A tyrosine stands among the small and aliphatic side chains of a helical surface, with acidic residues to either side of the patch. This surface belongs to an HPt domain-containing protein from Desulfovibrionales, and the binder designed against it is a nanobody. All structures and changes in binding described here are computed, and none has been measured.

Target sequence: MTDPADTRPPINEAWLTRMRSTKPEFLAKLFEVFLEDEPRRITALGDAVCRADLEMVRYLAHSIKGAAATLGMERLCDASRELEHAAKDGQAEALAVQYTQVLGEMEAVFEVMRG

Starting nanobody: QVQLVESVGGLVQPGDSLRLSCAASGPVSIPPGAAWFRQVPGKEREFVSHISVRGRTNYADSVEGRFTISRDSAKRTVYLQMNTLAPEDTAAYYCAAVFFPVGPVVSESEVNSWGQGTLVTVSS

Folding the sequences together gives this model.
């Protein structure tokens, strides 16, 4: 569940505005790669959560966290970090809750990228 | 593994309504994203409706305005309210877990797990 006090946009607005004005073709390529790659990664993450495969959950959550950090996706980055931490702590019930949060933040990012 | 169990379907008359439910269990809290498909005998299984983890809904053109997908997260249950049923709605209806589809129409390749299916018959 997303923190109701979190008012940050799915993608940092200053970063996004600067990229659109200075490097629009590079930004378009970054979005294209993200839109193509992340559905497979987040699906694999869901499968790992269902199996309680803690090592794989940690690894895939770490990967999503890194991509989110690079692209100014602060909320997705935070949600991915929380899932990574839950996997490290072996908290099986927290895995499902945190994965749901990662899914929601990914959907929000995709809405911005496609809009 | 997410396990999905649909409600019992039924035999109804044209113009009737029917509500299907799909209950989920397993380590992943379901339903963050779910879909309904249907299969008329002799045809390919087709997309009916999807509800995303954030609650966005999408419908096949053939059912939009008549069918409503909804979710009760506390019960881990997804519903399909089917109004104004017609004989062409006769099919096996399948609940599906779909965590992150890429478009508004969900393909079968994006389905993470399937229910067993339930038959809905609309008499002529």
């Amino acid at each position: 569940m997303t923190d109701p006090a979190d008012t940050r946009p799915p993608i940092n607005e200053a970063w996004l505005t600067r990229m659109r004005s200075t490097k629009p073709e590079f930004l378009a390529k970054l979005f294209e790669v993200f839109l193509e790659d992340e559905p497979r990664r987040i699906t694999a993450l869901g499968d790992a959560v269902c199996r309680a495969d803690l090592e794989m959950v940690r690894y895939l959550a770490h990967s999503i966290k890194g991509a989110a950090a690079t692209l100014g996706m602060e909320r997705l980055c935070d949600a991915s970090r929380e899932l990574e931490h839950a996997a490290k702590d072996g908290q099986a019930e927290a895995l499902a809750v945190q994965y749901t949060q990662v899914l929601g933040e990914m959907e929000a990012v995709f809405e911005v990228m496609r809009g | 593994q997410v396990q999905l169990v649909e409600s019992v379907g039924g035999l109804v008359q044209p113009g009737d309504s029917l509500r299907l439910s799909c209950a989920a269990s397993g380590p992943v809290s379901i339903p963050p994203g779910a879909a309904w498909f249907r299969q008329v005998p002799g045809k390919e299984r087709e997309f009916v409706s999807h509800i995303s983890v954030r609650g966005r809904t999408n419908y096949a053109d053939s059912v939009e305005g008549r069918f409503t997908i909804s979710r009760d997260s506390a019960k881990r249950t997804v519903y399909l309210q089917m109004n104004t049923l017609a004989p062409e709605d006769t099919a096996a209806y399948y609940c599906a877990a779909v965590f992150f589809p890429v478009g508004p129409v969900v393909s079968e390749s994006e389905v993470n797990s399937w229910g067993q299916g339930t038959l809905v018959t609309v008499s002529s």

Numbering runs sequentially along each chain, without an antibody scheme. The tyrosine is the target's Y99, and the nanobody's F99, in CDR3, rests against it. Each mutant is compared with the parent, the best design up to that point, which is at first the starting nanobody.

With P27R in CDR1 and F100L in CDR3, predicted affinity falls sharply. P27 only grazes the target's A96, and arginine finds no stable partner. F100 lies against the target's P39, I42, L103, M106, E107 and F110, whereas leucine misses P39 and L103. The binder's F99 and V102 also lose packing. The smaller side chain may underfill this largely hydrophobic patch, though the two mutations cannot be separated.

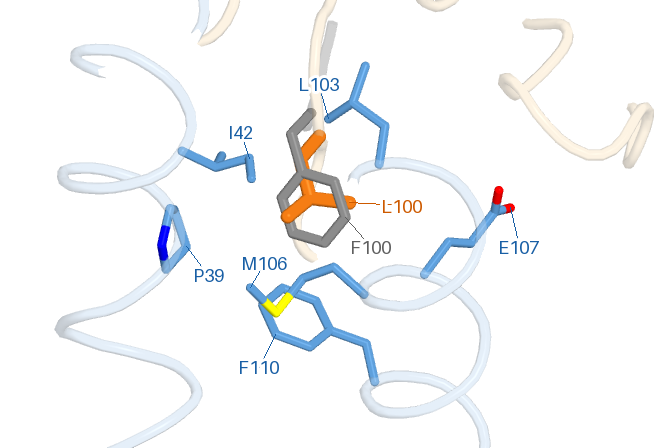
F100L beside target P39, I42, L103, M106, E107 and F110, with the old side chain gray, the new one orange and target residues blue. Each close-up shows one of several predicted models, with close polar atoms joined by dashes; the text follows the consensus of the predictions, so the two can differ.

P32W, in CDR1, has a strongly negative predicted effect. Proline scarcely reaches the target's L103, while tryptophan covers G46, Y99 and L103. CDR3 gains backbone hydrogen bonds to the target's R114, but the binder's R56, F99 and F100 lose packing on E111, Y99 and P39, respectively. The large ring appears to make its contacts at its neighbors' expense.

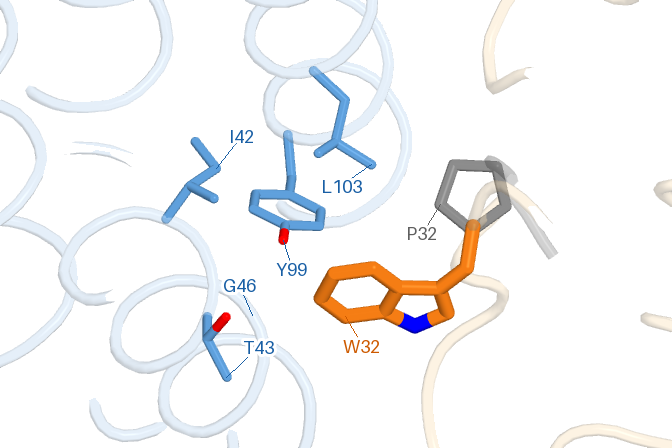
P32W near target G46, Y99 and L103, with the old binder overlaid on the new pose.

R54L, in CDR2, lowers predicted affinity steeply. Arginine packs against the target's G104 and E107 and forms a backbone hydrogen bond to E107, while lying near the like-charged R75. Leucine would remove that repulsion, yet the mutant has no reliable pose from which to read a cause.

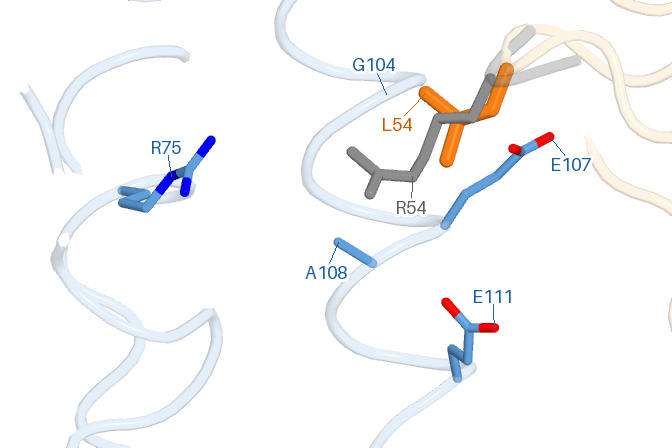
R54L near target R75, G104 and E107.

For F99H, the predicted effect is negative. Histidine keeps the packing on the target's Y99, adds a hydrogen bond to it and reaches L103. These gains may not repay the cost of burying a more polar ring.

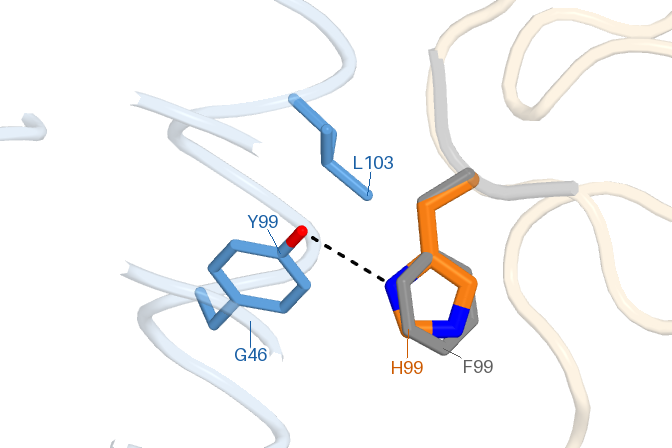
F99H beside target G46, Y99 and L103.

When CDR2 carries V53E and R56K, predicted affinity drops a long way. In the parent, V53 sits on the target's L103 and R56 forms a salt bridge with E111. The mutant cannot be placed with confidence. A carboxylate between a leucine and an acidic patch is a plausible liability, but lysine may contribute too.

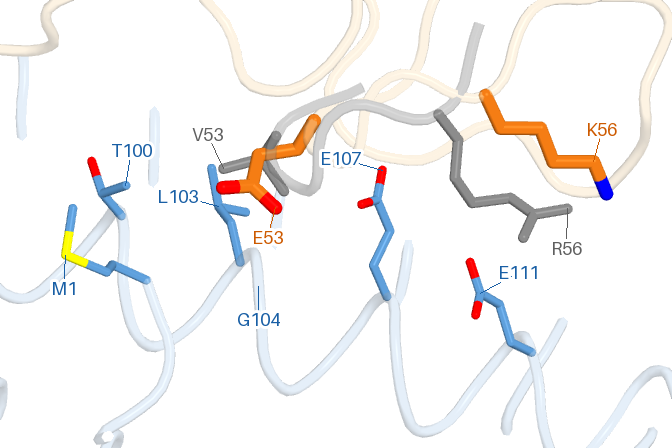
V53E and R56K near target L103, E107 and E111.

The pair R54Q and R56S also brings a large fall in predicted affinity, with no dependable pose. Both arginines facing the target's E107 and E111 become neutral, and serine cannot replace the salt bridge. Lost charge complementarity is a possible explanation.

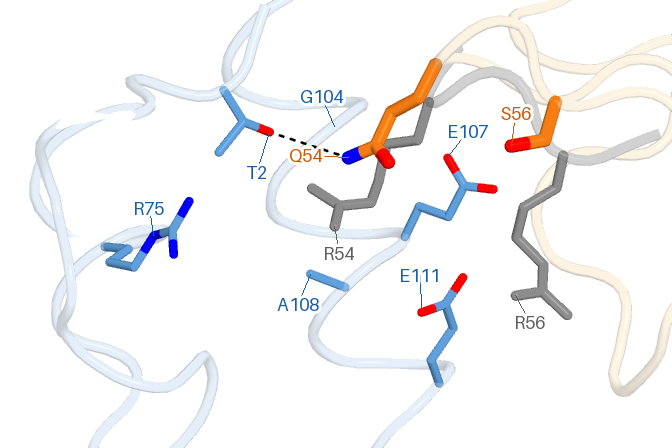
R54Q and R56S near target R75, E107 and E111.

F100S is strongly negative in its predicted effect and leaves the pose uncertain. A small polar side chain cannot cover the patch around the target's I42, M106 and F110. Taken with the leucine mutant, this suggests that the position needs hydrophobic bulk.

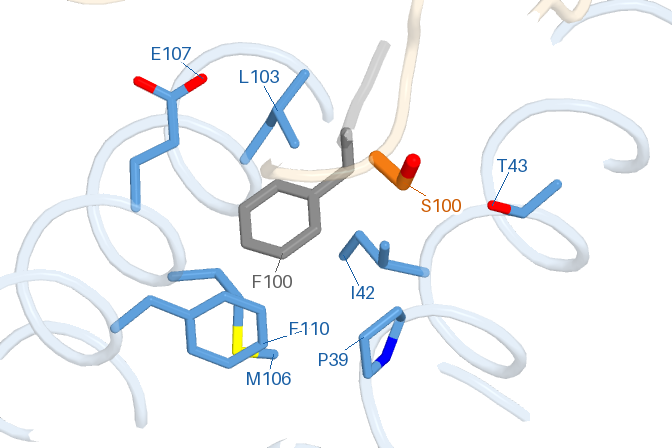
F100S amid target P39, I42, L103, M106 and F110.

With S29N in CDR1 and N112R in CDR3, predicted affinity rises. Position 29 remains peripheral, brushing the target's V97 as well as A96. N112 hardly meets the target's T43 and D47, but arginine packs along T43 and forms a salt bridge with D47. That bridge is the likelier source of the gain, although neither mutation is tested alone. This mutant becomes the parent.

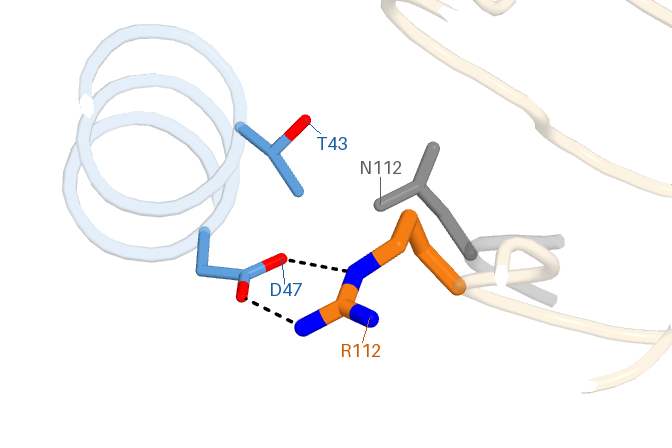
N112R beside target T43 and D47.

Combining P32G with S52G in CDR2 lowers predicted affinity. P32, which rests on the target's L103 in this parent, gives way to a residue that scarcely touches it, and the hydrogen bond from S52 to the target's E107 disappears. The binder's V53 gains a backbone bond to E107, but V28 leaves the target's C50. Two glycines may also loosen the loops.

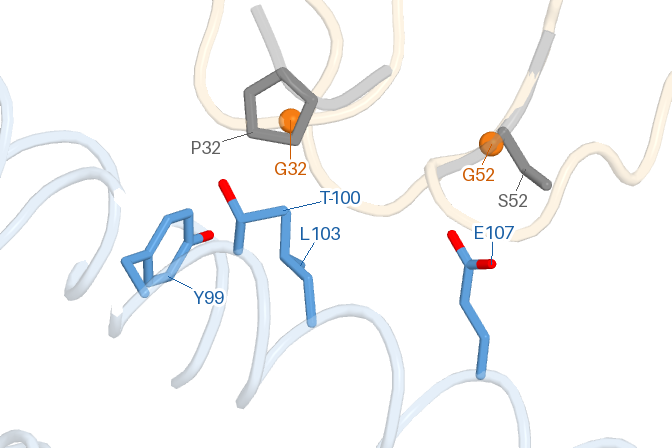
P32G and S52G near target L103 and E107.

The predicted effect of V28W, in CDR1, is positive. Valine contacts only the target's C50 in this parent. Tryptophan spreads over V49, C50, A96 and Y99, with hydrogen bonds to T100 and the backbone of A96. This end of the site seems to have room for a broad ring with some polar character. W28 joins N29 and R112 in the new parent.

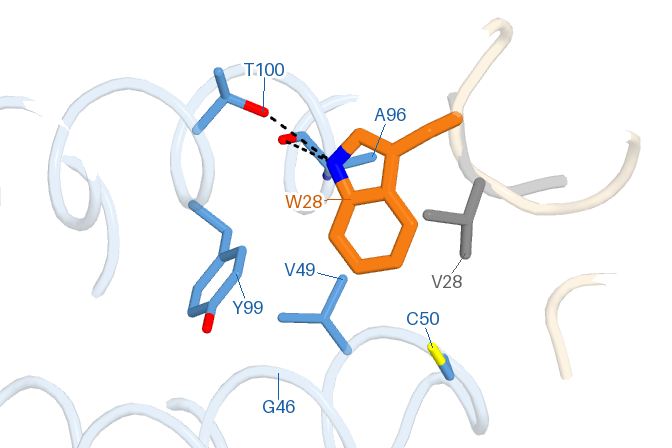
V28W among target V49, C50, A96, Y99 and T100.

Predicted affinity falls steeply with F99I. Phenylalanine now packs against the target's G46, Y99 and L103. Isoleucine keeps L103 and reaches T43 but gives up the other two, and the binder's W28 loses the target's A96. Since histidine is also unfavorable, the position probably needs a side chain that is both flat and nonpolar.

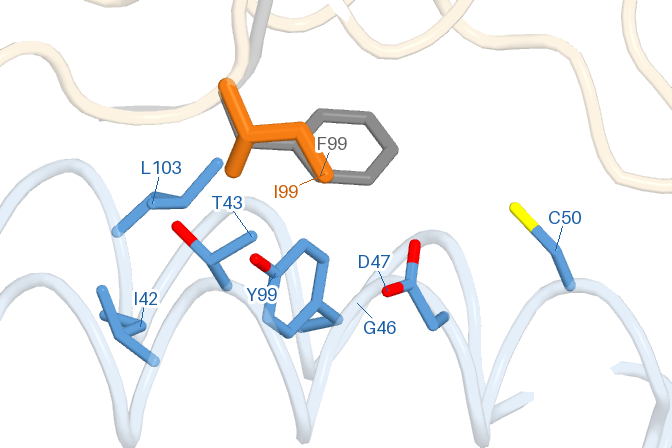
F99I near target T43, G46, Y99 and L103.

R54L, made on the present parent, leaves predicted affinity essentially unchanged. Leucine retains the packing on the target's G104 and E107 and the backbone hydrogen bond, adds M1, and carries no charge to oppose R75. The contrast with its earlier result suggests that an interface better anchored elsewhere can tolerate the change. The parent keeps R54.

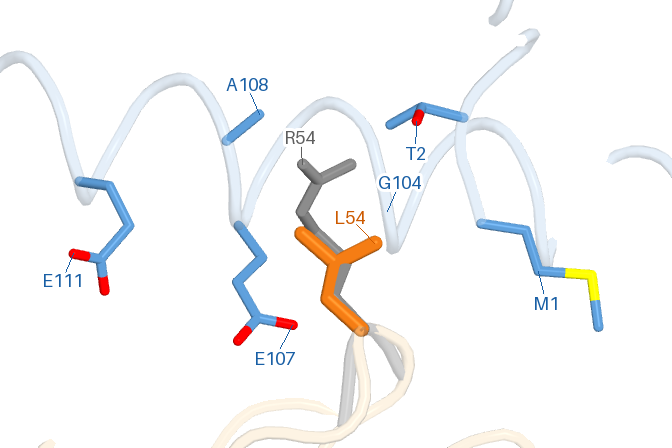
R54L beside target M1, G104 and E107.

Together, W28V and R54L have a negative predicted effect. Valine touches the target's V49, C50 and A96 but loses Y99 and both hydrogen bonds, while leucine still holds G104 and E107 and also meets A108. Because R54L alone is neutral here, the loss points to removal of the tryptophan.

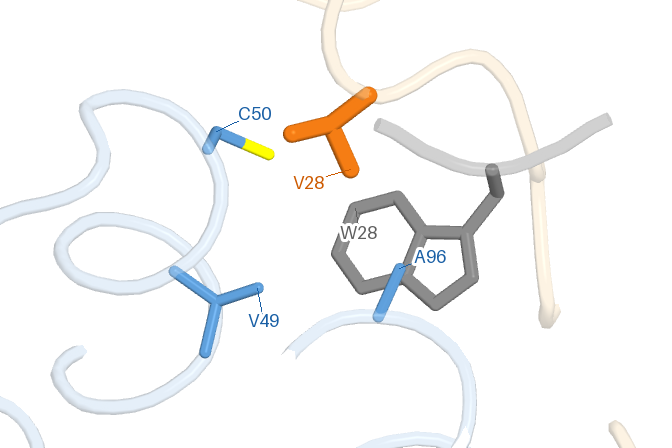
W28V near target V49, C50 and A96, with the old binder overlaid on the new pose.

V53P causes a large drop in predicted affinity. Both residues pack on the target's L103, and the binder's P32 even gains the target's T100, so the contacts do not explain the result. Proline may strain the CDR2 backbone.

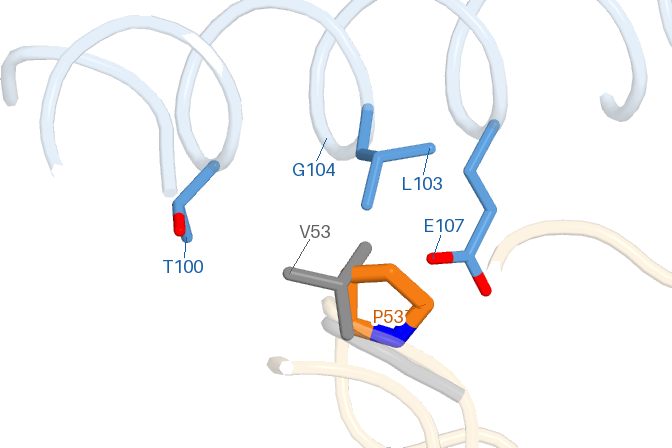
V53P near target T100, L103 and E107.

For P27A with P32Y, predicted affinity falls. Alanine preserves the contact with the target's C50, and tyrosine extends from L103 to A96 and Y99. The binder's F99 gains the target's T43 and D47, but W28 loses V49 and Y99. As with P32W, a large ring at position 32 seems to compete with its neighbors, though P27A may share responsibility.

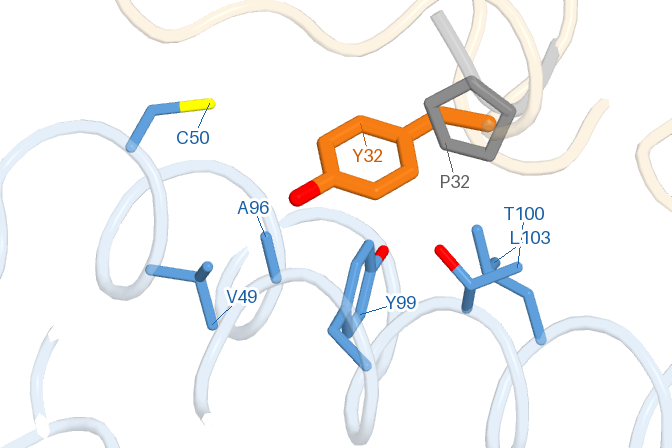
P32Y near target V49, A96, Y99 and L103.

The predicted effect of R56W with F99V is strongly negative, and no trustworthy pose emerges. The mutant lacks both the charge that pairs with the target's E111 and the ring that lies on G46, Y99 and L103. Valine may share the shortcomings of isoleucine, but either loss could matter.

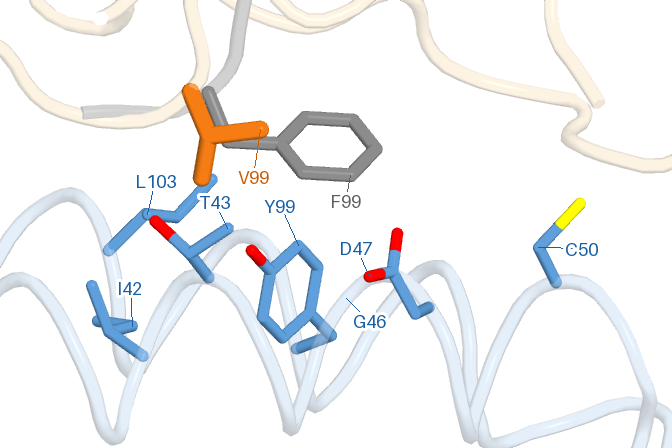
F99V near target G46, Y99 and L103.

S52R with R54K lowers predicted affinity. At position 52, a salt bridge and packing replace serine's hydrogen bond to the target's E107. Lysine at 54 still lies on G104 and E107 but lacks the backbone hydrogen bond. The added bulk may shift the loop enough to outweigh the new charge pair.

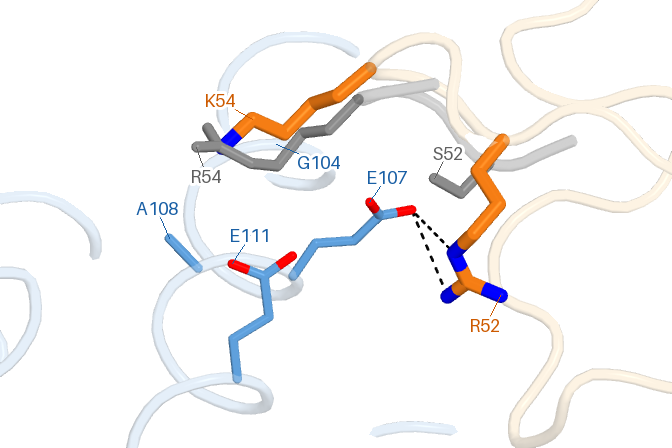
S52R and R54K near target G104, E107 and E111.

The best design overall carries V28W, S29N and N112R. Its predicted affinity is far above that of the starting nanobody, and its interface is modelled with confidence.

Final nanobody: QVQLVESVGGLVQPGDSLRLSCAASGPWNIPPGAAWFRQVPGKEREFVSHISVRGRTNYADSVEGRFTISRDSAKRTVYLQMNTLAPEDTAAYYCAAVFFPVGPVVSESEVRSWGQGTLVTVSS

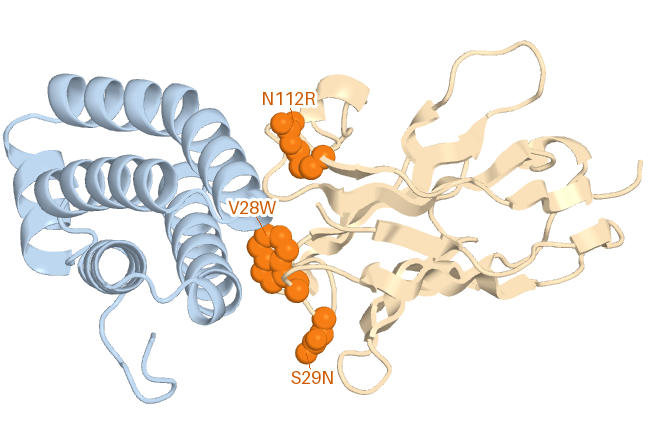
The final complex, with the target pale blue, the binder pale orange and the side chains that differ from the start as orange spheres.

The predictions favor three aromatic anchors on the binder: W28 over the target's V49, C50, A96 and Y99; F99 against G46, Y99 and L103; and F100 in the patch running from P39 and I42 to M106 and F110. Compact residues, P32 and V53, suit the approach to the target's L103. Around this core, the favored design pairs R112 with the target's D47 and R56 with E111, and hydrogen bonds to E107 through S52 and the backbone of residue 54, although the support for R112, R56 and S52 comes from paired mutations. Position 54 accepts leucine only in the improved background. The predictions argue against smaller or more polar replacements for either phenylalanine, large rings at 32, proline and possibly acid at 53, and any new contact that displaces an existing anchor.